Side-chain replacements in a minibinder against a ricin B lectin domain

The target was a ricin B lectin domain-containing protein from Sistotremastrum.

Target sequence: MSLSHLPPGPYFISHDNSHQCIIIPDPTIPGTAVVARTEFDRKTKAKWFFDPSVNGTYQIRSRTDHWYLMPGPGGVVVATVPFNWAVEPAGDDNFRIKFPFNDLVLFVPKETSDDEFGDSPVLIQPAEGLDGELWTLVPAKNLHGI

Starting minibinder: MEIEEAKKFARELLKNYGVDEIEEFKEQASKIQEFILEFIEKEGASSEEIKELAELFNKLQQKIDSLFKEKQKQ

Folding the sequences together gives this model.
């Protein structure tokens, strides 16, 4: 199967067949660690563009703030500078989101926090073939208007 | 190893590897990335440090891409 260009988006970055999505929680500012959350309202920052970069990598940018997913404290943060992610098919319309030249993948543990929303951290760790490494890119509807 | 020493070592990798050493470069870059990620998980990082690390990680990737393209021309 040849790899084709992934349309830029926007997408929900969904884990467990759309049960959890990567979102920017409050406070929604640079440096904030993203989390995986099951239920969220329309104001929650959950939509991402995949901007093509070198050698088939992507810079993953928030739809509203144009901040990028970047390794940082807590696993993955939003930042004002881009990072080049590999987005690799992993079967059954799933993808791994990872470092381009090694096996460090975005991973969601099965445990959730006791907070109001039951958020899970989004971590970076060596791939082990776990379900928490698998993501679906779900096209997000545009809001009405321009 | 301190974070500043890791950054210095990464910059030395960018200078000292050619096309014949691409797999060794990938291995060393990966070890440095893992160390830096573990360090910032334990110690945190400021916004300025995150920007610096983003630029460094992207340069390591660009070097790998450049070496691979050069090897294909051989």
């Amino acid at each position: 199967m040849s790899l084709s260009h992934l349309p830029p988006g926007p997408y929900f970055i969904s884990h467990d067949n759309s049960h959890q999505c990567i979102i920017i929680p409050d406070p929604t500012i640079p440096g904030t660690a993203v989390v995986a959350r099951t239920e969220f309202d329309r104001k929650t920052k959950a939509k991402w563009f995949f901007d093509p970069s070198v050698n088939g990598t992507y810079q993953i940018r928030s739809r509203t703030d144009h901040w990028y997913l970047m390794p940082g404290p807590g696993g993955v943060v939003v930042a004002t500078v881009p990072f080049n992610w590999a987005v690799e098919p992993a079967g059954d319309d799933n993808f791994r989101i990872k470092f381009p030249f090694n096996d460090l993948v975005l991973f969601v543990p099965k445990e959730t926090s006791d907070d109001e929303f039951g958020d899970s951290p989004v971590l970076i760790q060596p791939a082990e073939g776990l379900d928490g490494e698998l993501w679906t890119l779900v096209p997000a509807k545009n809001l009405h208007g321009i | 190893m301190e974070i500043e020493e890791a950054k210095k070592f990464a910059r030395e990798l960018l200078k000292n590897y050619g096309v014949d050493e691409i797999e060794e470069f990938k291995e060393q870059a990966s070890k440095i990335q893992e160390f830096i990620l573990e360090f910032i998980e334990k110690e945190g990082a400021s916004s300025e440090e995150i920007k610096e690390l983003a630029e460094l990680f992207n340069k390591l990737q660009q070097k790998i891409d450049s070496l691979f393209k050069e090897k294909q021309k051989q």

All structures and outcomes here were computed, with a prediction rather than an assay deciding each comparison.

Trial 1 made E2T in the starting design, the first reference. Binder Glu2 sat in the N-terminal loop and had no consistent contact with the target. With E2T installed, the design was predicted to be an inferior binder. The variant could not be placed reliably on the target, and the contacts did not explain the loss.

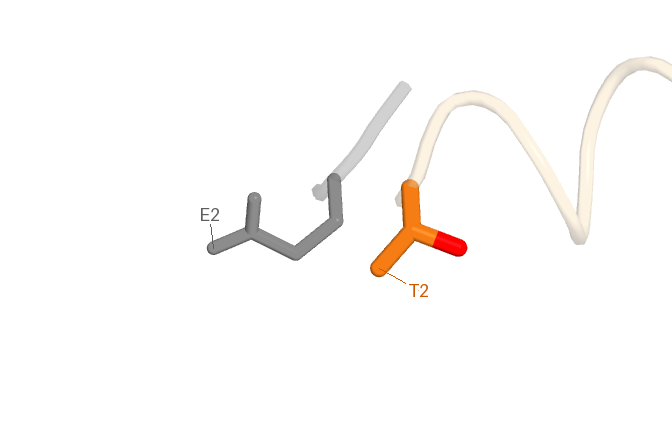
E2T, with the old side chain gray and the new one orange; target residues, blue in other close-ups, are too distant to appear. Here and below, any dashes link polar atoms that lie close in one sampled model; a bond that most other predictions lack is treated as absent in the text.

Trial 2 combined A45F and Q61M. Binder Ala45, in a loop, touched target Pro73, and Gln61, in helix 3, lay against target Pro100. After both replacements, the predicted affinity was far lower. No dependable bound arrangement emerged. Phenylalanine may have been too bulky for the loop site, but neither replacement was tested alone.

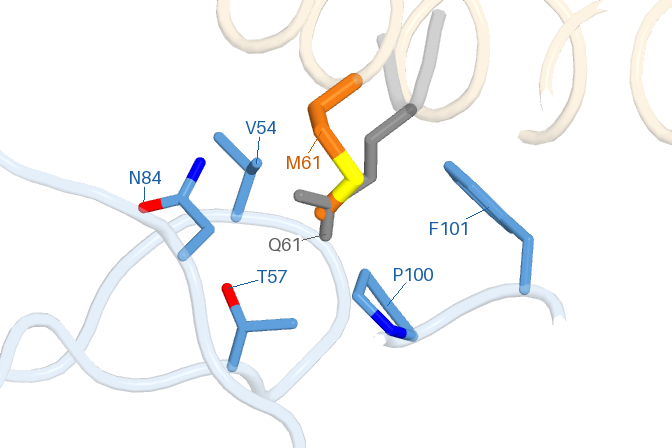
Q61M beside target Val54, Asn84, Pro100 and Phe101.

Trial 3 made Q33G in helix 2, where binder Gln33 rested on target Phe99 and Phe101 and hydrogen-bonded to Asn102. Carrying Q33G, the binder was predicted to bind far more readily, and it became the reference. Gly33 itself hardly reached the target, but the binder shifted. Its Lys26 and Ser30 met target Phe101, and Ser30 now bonded to target Asn102 through its backbone instead of its side chain. Binder Glu34 and Leu37 lost their packing on target Leu104 and Phe99, respectively. Removing the side chain probably let the helix settle into a better fit.

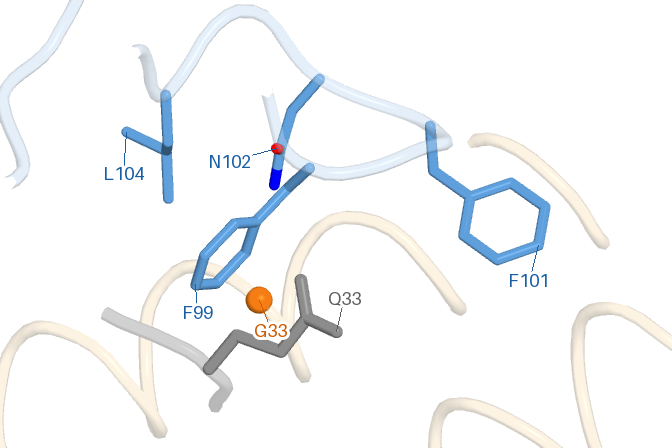
Q33G facing target Phe99, Phe101, Asn102 and Leu104.

Trial 4 paired E34A with E55T. Binder Glu34, in helix 2, grazed target Asn102 and Leu104, while Glu55, in helix 3, lay against target Val81. As a variant of the reference, this was predicted to be about equally effective, and it was not kept. Ala34 remained marginal and Thr55 only brushed target Val81, suggesting that neither glutamate contributed much.

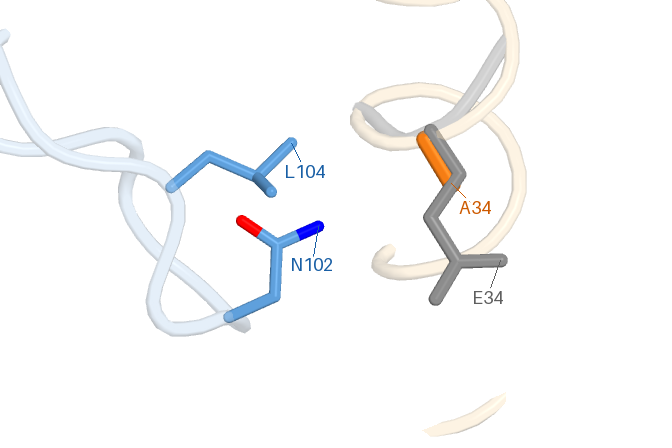
E34A near target Asn102 and Leu104.

Trial 5 introduced E41K and F57L. Binder Glu41, in helix 2, scarcely reached target Ile124, whereas Phe57, in helix 3, nestled among target Phe83, Phe99, Pro100 and Phe101. With both installed, the design was predicted to be far inferior. Its position on the target was uncertain. Leucine may have filled the aromatic patch poorly, although the charge reversal could also have mattered.

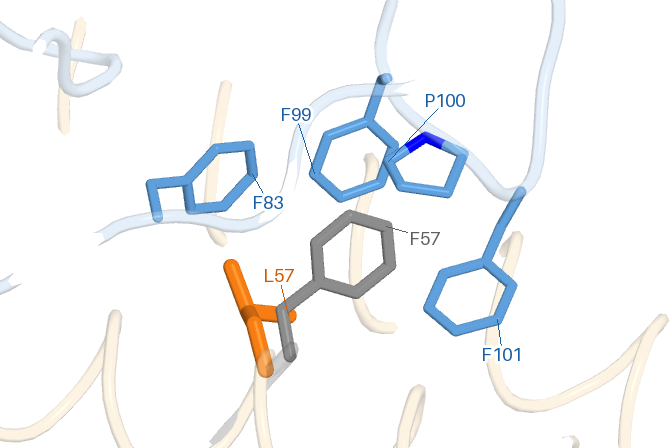
F57L among target Phe83, Phe99, Pro100 and Phe101.

Trial 6 combined G33Q and Q62E. Binder Gly33 lay just within reach of target Phe99, Asn102 and Leu104, and Gln62, in helix 3, touched target Val54. After these replacements, the computed affinity was far lower. Gln33 again met target Phe99 and Phe101, and Glu62 had no stable partner. Binder Lys26 and Ile36 left target Phe101 and Pro71, and the Ser30 backbone bond disappeared. This partly reversed trial 3, as would be expected if glutamine obstructed the helix, though Q62E was not separated out.

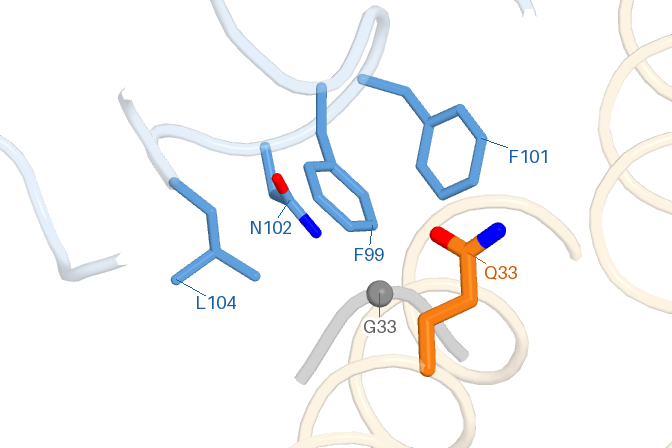
G33Q beside target Phe99, Phe101, Asn102 and Leu104.

Trial 7 made K26A in helix 2 and I64L in helix 3. Both original binder residues touched target Phe101. Bearing the pair, the binder was predicted to bind far less readily. No reliable complex was obtained. Shortening one side chain and reshaping the other may have loosened the enclosure around that ring.

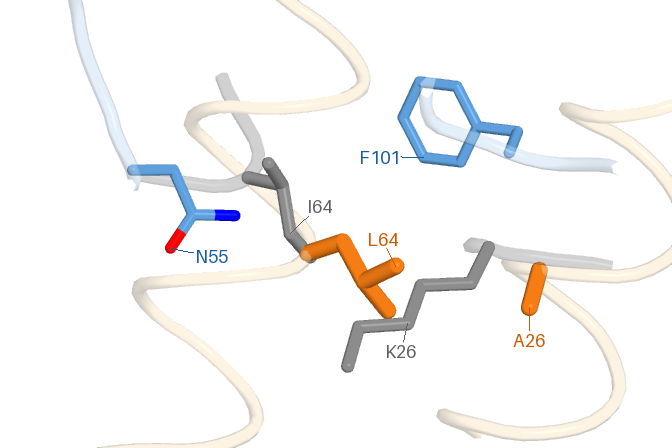
I64L and K26A with target Asn55 and Phe101.

Trial 8 paired K26M with D65V. Binder Lys26 leaned on target Phe101, and Asp65, in helix 3, on target Val54. Relative to the reference, the variant was predicted to be a far weaker binder. Its contacts could not be assigned with confidence, so the cause stayed open. Adding hydrophobic side chains beside hydrophobic partners was apparently not enough.

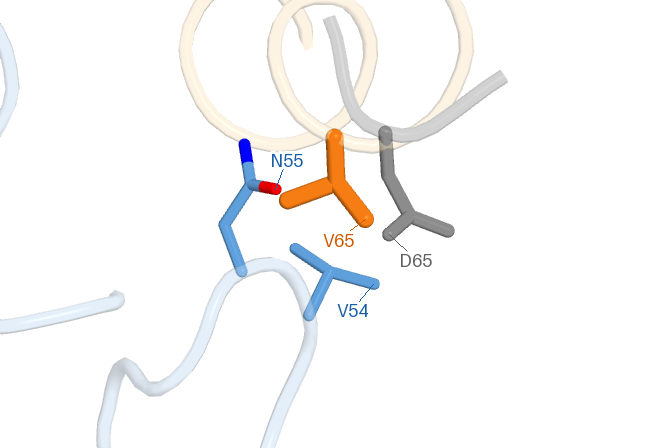
D65V near target Val54 and Asn55, with the variant laid onto the earlier design's pose.

Trial 9 combined E34N and Q62E. Binder Glu34 skimmed target Asn102 and Leu104, and Gln62 rested on target Val54. With both installed, the design was predicted to be superior, and it became the reference. Asn34 hydrogen-bonded to target Asn102, while Glu62 kept the contact with target Val54. The short, neutral amide plausibly suited its polar partner, although E34N was never tested alone.

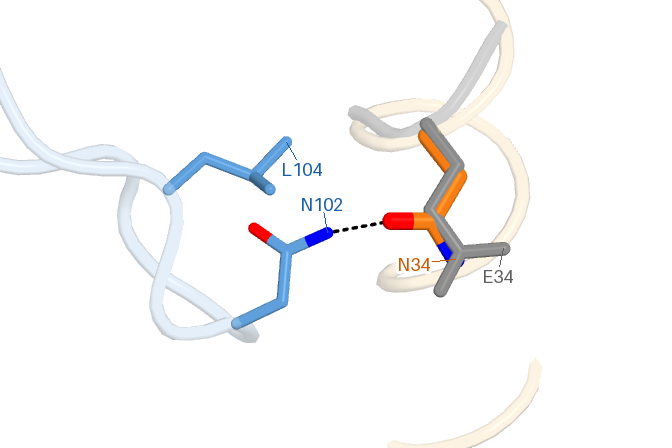
E34N beside target Asn102 and Leu104.

Trial 10 made S30T in helix 2. Binder Ser30 touched target Phe101 and Asn102 and bonded to the latter through its own backbone. After S30T, the predicted affinity was about the same, and serine was retained. Thr30 preserved these interactions, though binder Phe25 lost contact with target Phe101. A backbone bond could presumably tolerate the extra methyl group.

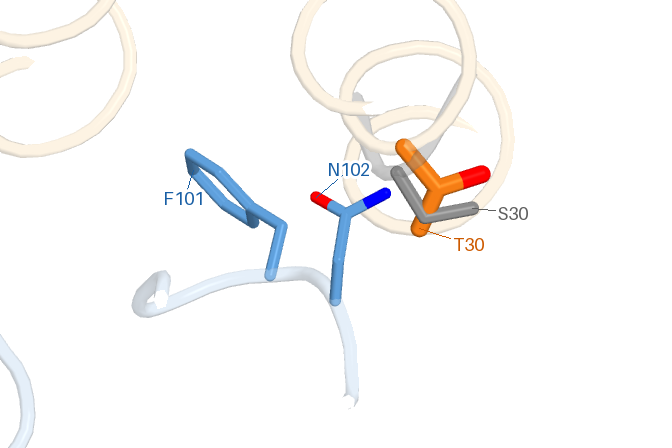
S30T against target Phe101 and Asn102.

Trial 11 made I36V in helix 2, where binder Ile36 bridged target Pro71 and Phe99. Carrying valine, the binder was predicted to bind far less readily. Val36 reached only target Phe99, and binder Lys26 and Ser30 lost their packing against target Phe101 and Asn102, respectively. Isoleucine's additional carbon seemed to help seat this stretch of helix.

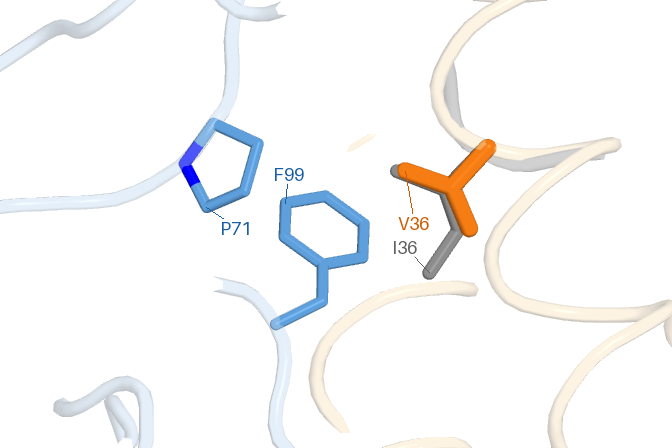
I36V with target Pro71 and Phe99.

Trial 12 introduced N34L and L37I in helix 2. Binder Asn34 bonded to target Asn102, and Leu37 lay on target Leu104 and Ile124. As a variant of the reference, this was predicted to be a weaker binder. Leu34 met target Leu104 and Ile37 added target Phe99, but the hydrogen bond was gone. Binder Phe25 and Leu60 also left target Phe101, and Phe57 left target Pro100. The new nonpolar contacts probably did not repay those losses.

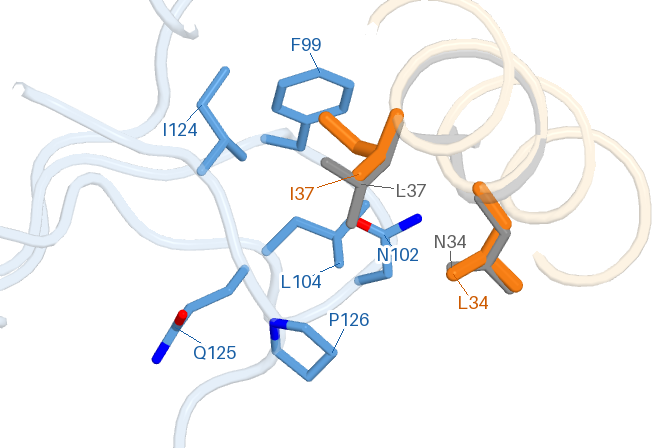
L37I and N34L near target Phe99, Asn102, Leu104 and Ile124.

Trial 13 combined S30G and F57W. Binder Ser30 sat against target Phe101 and Asn102, and Phe57 occupied the target's aromatic patch. With both installed, the design was predicted to be far inferior. Gly30 kept only its backbone bond. Trp57 retained the patch contacts and bonded to the backbone of target Asn84. Binder Asn58 and Ile64 also gained contacts, while Ala54 left target Phe83. Lost serine packing or crowding by the larger ring may have outweighed the additions.

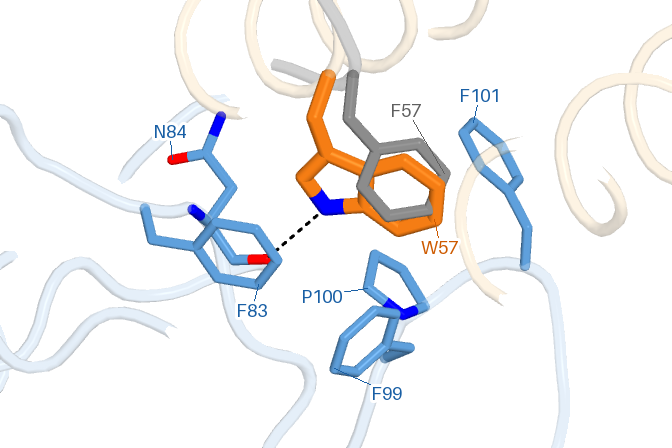
F57W among target Phe83, Asn84, Phe99, Pro100 and Phe101.

Trial 14 paired I40N with K51W. Binder Ile40, in helix 2, covered target Pro71, Gly72 and Gly75, and Lys51, in helix 3, touched target Met70 and Val81. After both replacements, the modelled affinity was lower. Asn40 bonded to the backbones of target Gly72 and Gly75 but left Pro71. Trp51 spread over target Pro30, Gly31, Met70, Val77 and Ala79. Burying a polar amide may have cost more than its bonds returned, though tryptophan could also have been responsible.

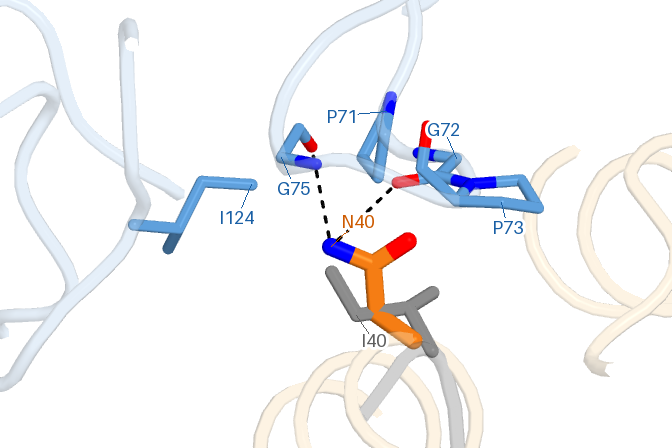
I40N beside target Pro71, Gly72, Pro73 and Gly75.

Trial 15 made N58F in helix 3. Binder Asn58 hydrogen-bonded to the backbones of target Pro82 and Asn84 and touched Phe83. Bearing N58F, the binder was predicted to bind far less readily. Phe58 merely rested on target Asn84, and binder Ser30, Ile36 and Ile50 lost contacts elsewhere. The ring could not replace the amide's hydrogen bonds, which likely helped align the interface.

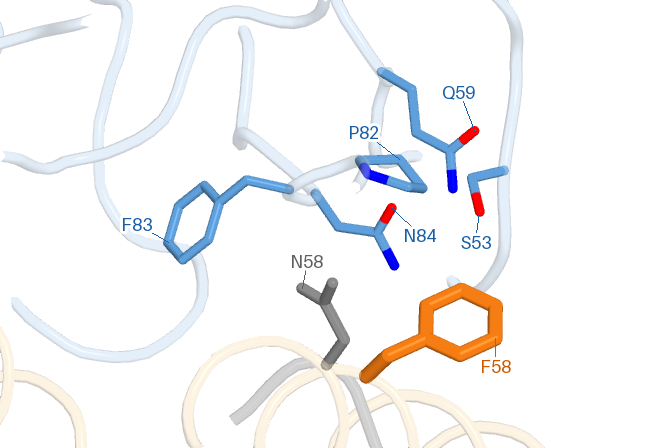
N58F near target Pro82, Phe83 and Asn84.

Trial 16 combined I40L and F57N. Binder Ile40 met target Pro71, Gly72 and Gly75, while Phe57 filled the target's aromatic patch. Against the reference, the variant was predicted to be a weaker binder. Leu40 kept target Pro71 and Gly72, but Asn57 reached only target Phe83. Binder Phe25 and Lys26 left target Phe101, although Ile50 gained target Pro71. A small polar residue probably suited the patch poorly, but its effect was not isolated.

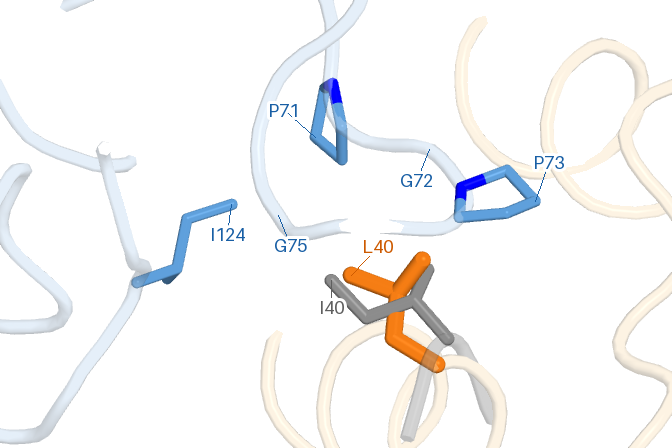
I40L beside target Pro71, Gly72, Pro73 and Gly75.

Trial 17 made L37Q, replacing the binder leucine that lay on target Leu104 and Ile124. With L37Q installed, the design was predicted to be roughly equivalent, and the reference stood. Gln37 kept both contacts and bonded to the backbone of target Ile124, while binder Ser30 lost its packing against target Asn102. The new bond may have just offset the cost of burying a polar group.

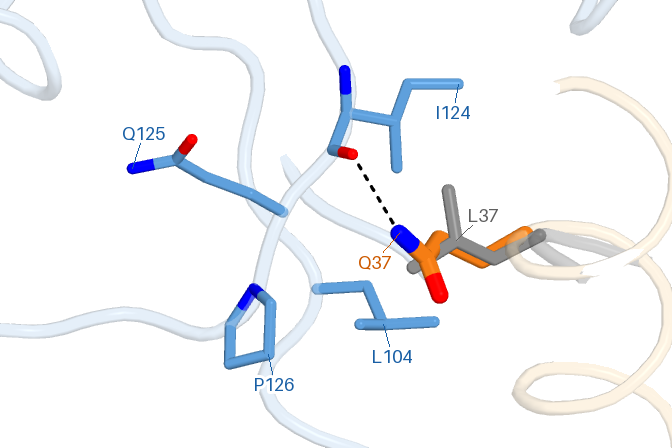
L37Q with target Leu104, Ile124, Gln125 and Pro126.

Trial 18 introduced L37M and Q61G. Binder Leu37 touched target Leu104 and Ile124, and Gln61 touched target Pro100 and Phe101. After both replacements, the predicted affinity was higher, and the variant became the reference. Met37 kept leucine's partners and added target Phe99, while Gly61 only grazed the target. Binder Asn58 and Ile64 gained packing on target Asn84 and Asn55. Binder Ile50 moved from target Gly72 and Pro73 to Met70, and Ile36 left target Pro71. Methionine's flexible reach, the room freed by glycine, or both may have improved the fit.

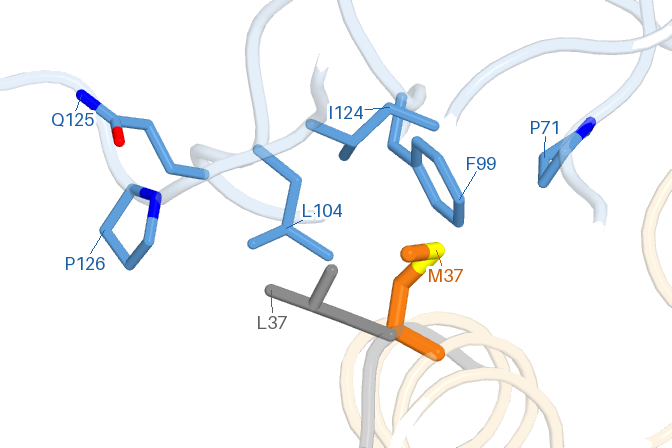
L37M near target Pro71, Phe99, Leu104 and Ile124.

The best design came from trial 18 and carried Q33G, E34N, L37M, Q61G and Q62E. It was predicted to bind far better than the start, with a confidently modelled interface.

Final sequence: MEIEEAKKFARELLKNYGVDEIEEFKEQASKIGNFIMEFIEKEGASSEEIKELAELFNKLGEKIDSLFKEKQKQ

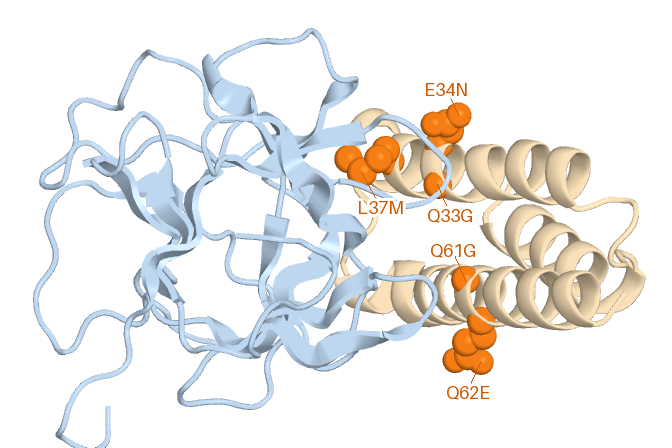
The final complex, with the target pale blue, the binder pale orange and side chains that differ from the start as orange spheres.

The predictions favored a binder that wrapped two helices closely around the target's Phe83, Phe99, Pro100 and Phe101. Binder Phe57 contacted that whole patch, while Phe25, Lys26, Ala29, Ser30, Leu60 and Ile64 surrounded target Phe101. Glycine at binder position 33 gave the only gain traceable to a single replacement, apparently by making room. Single replacements also supported isoleucine over valine at 36, and asparagine over phenylalanine at 58, where the target's backbone offered hydrogen bonds.

Elsewhere on the binder, the predictions accepted serine or threonine at 30. They favored asparagine at 34 facing target Asn102, methionine at 37 across target Phe99, Leu104 and Ile124, isoleucine at 40 against target Pro71 and Gly72, and glycine at 61, though these preferences came from paired replacements. They disfavored every variant that replaced binder Phe57 or Lys26, again always in pairs. Introducing a large aromatic side chain never accompanied a predicted gain, even when it added contacts, so fit appeared to matter more than bulk.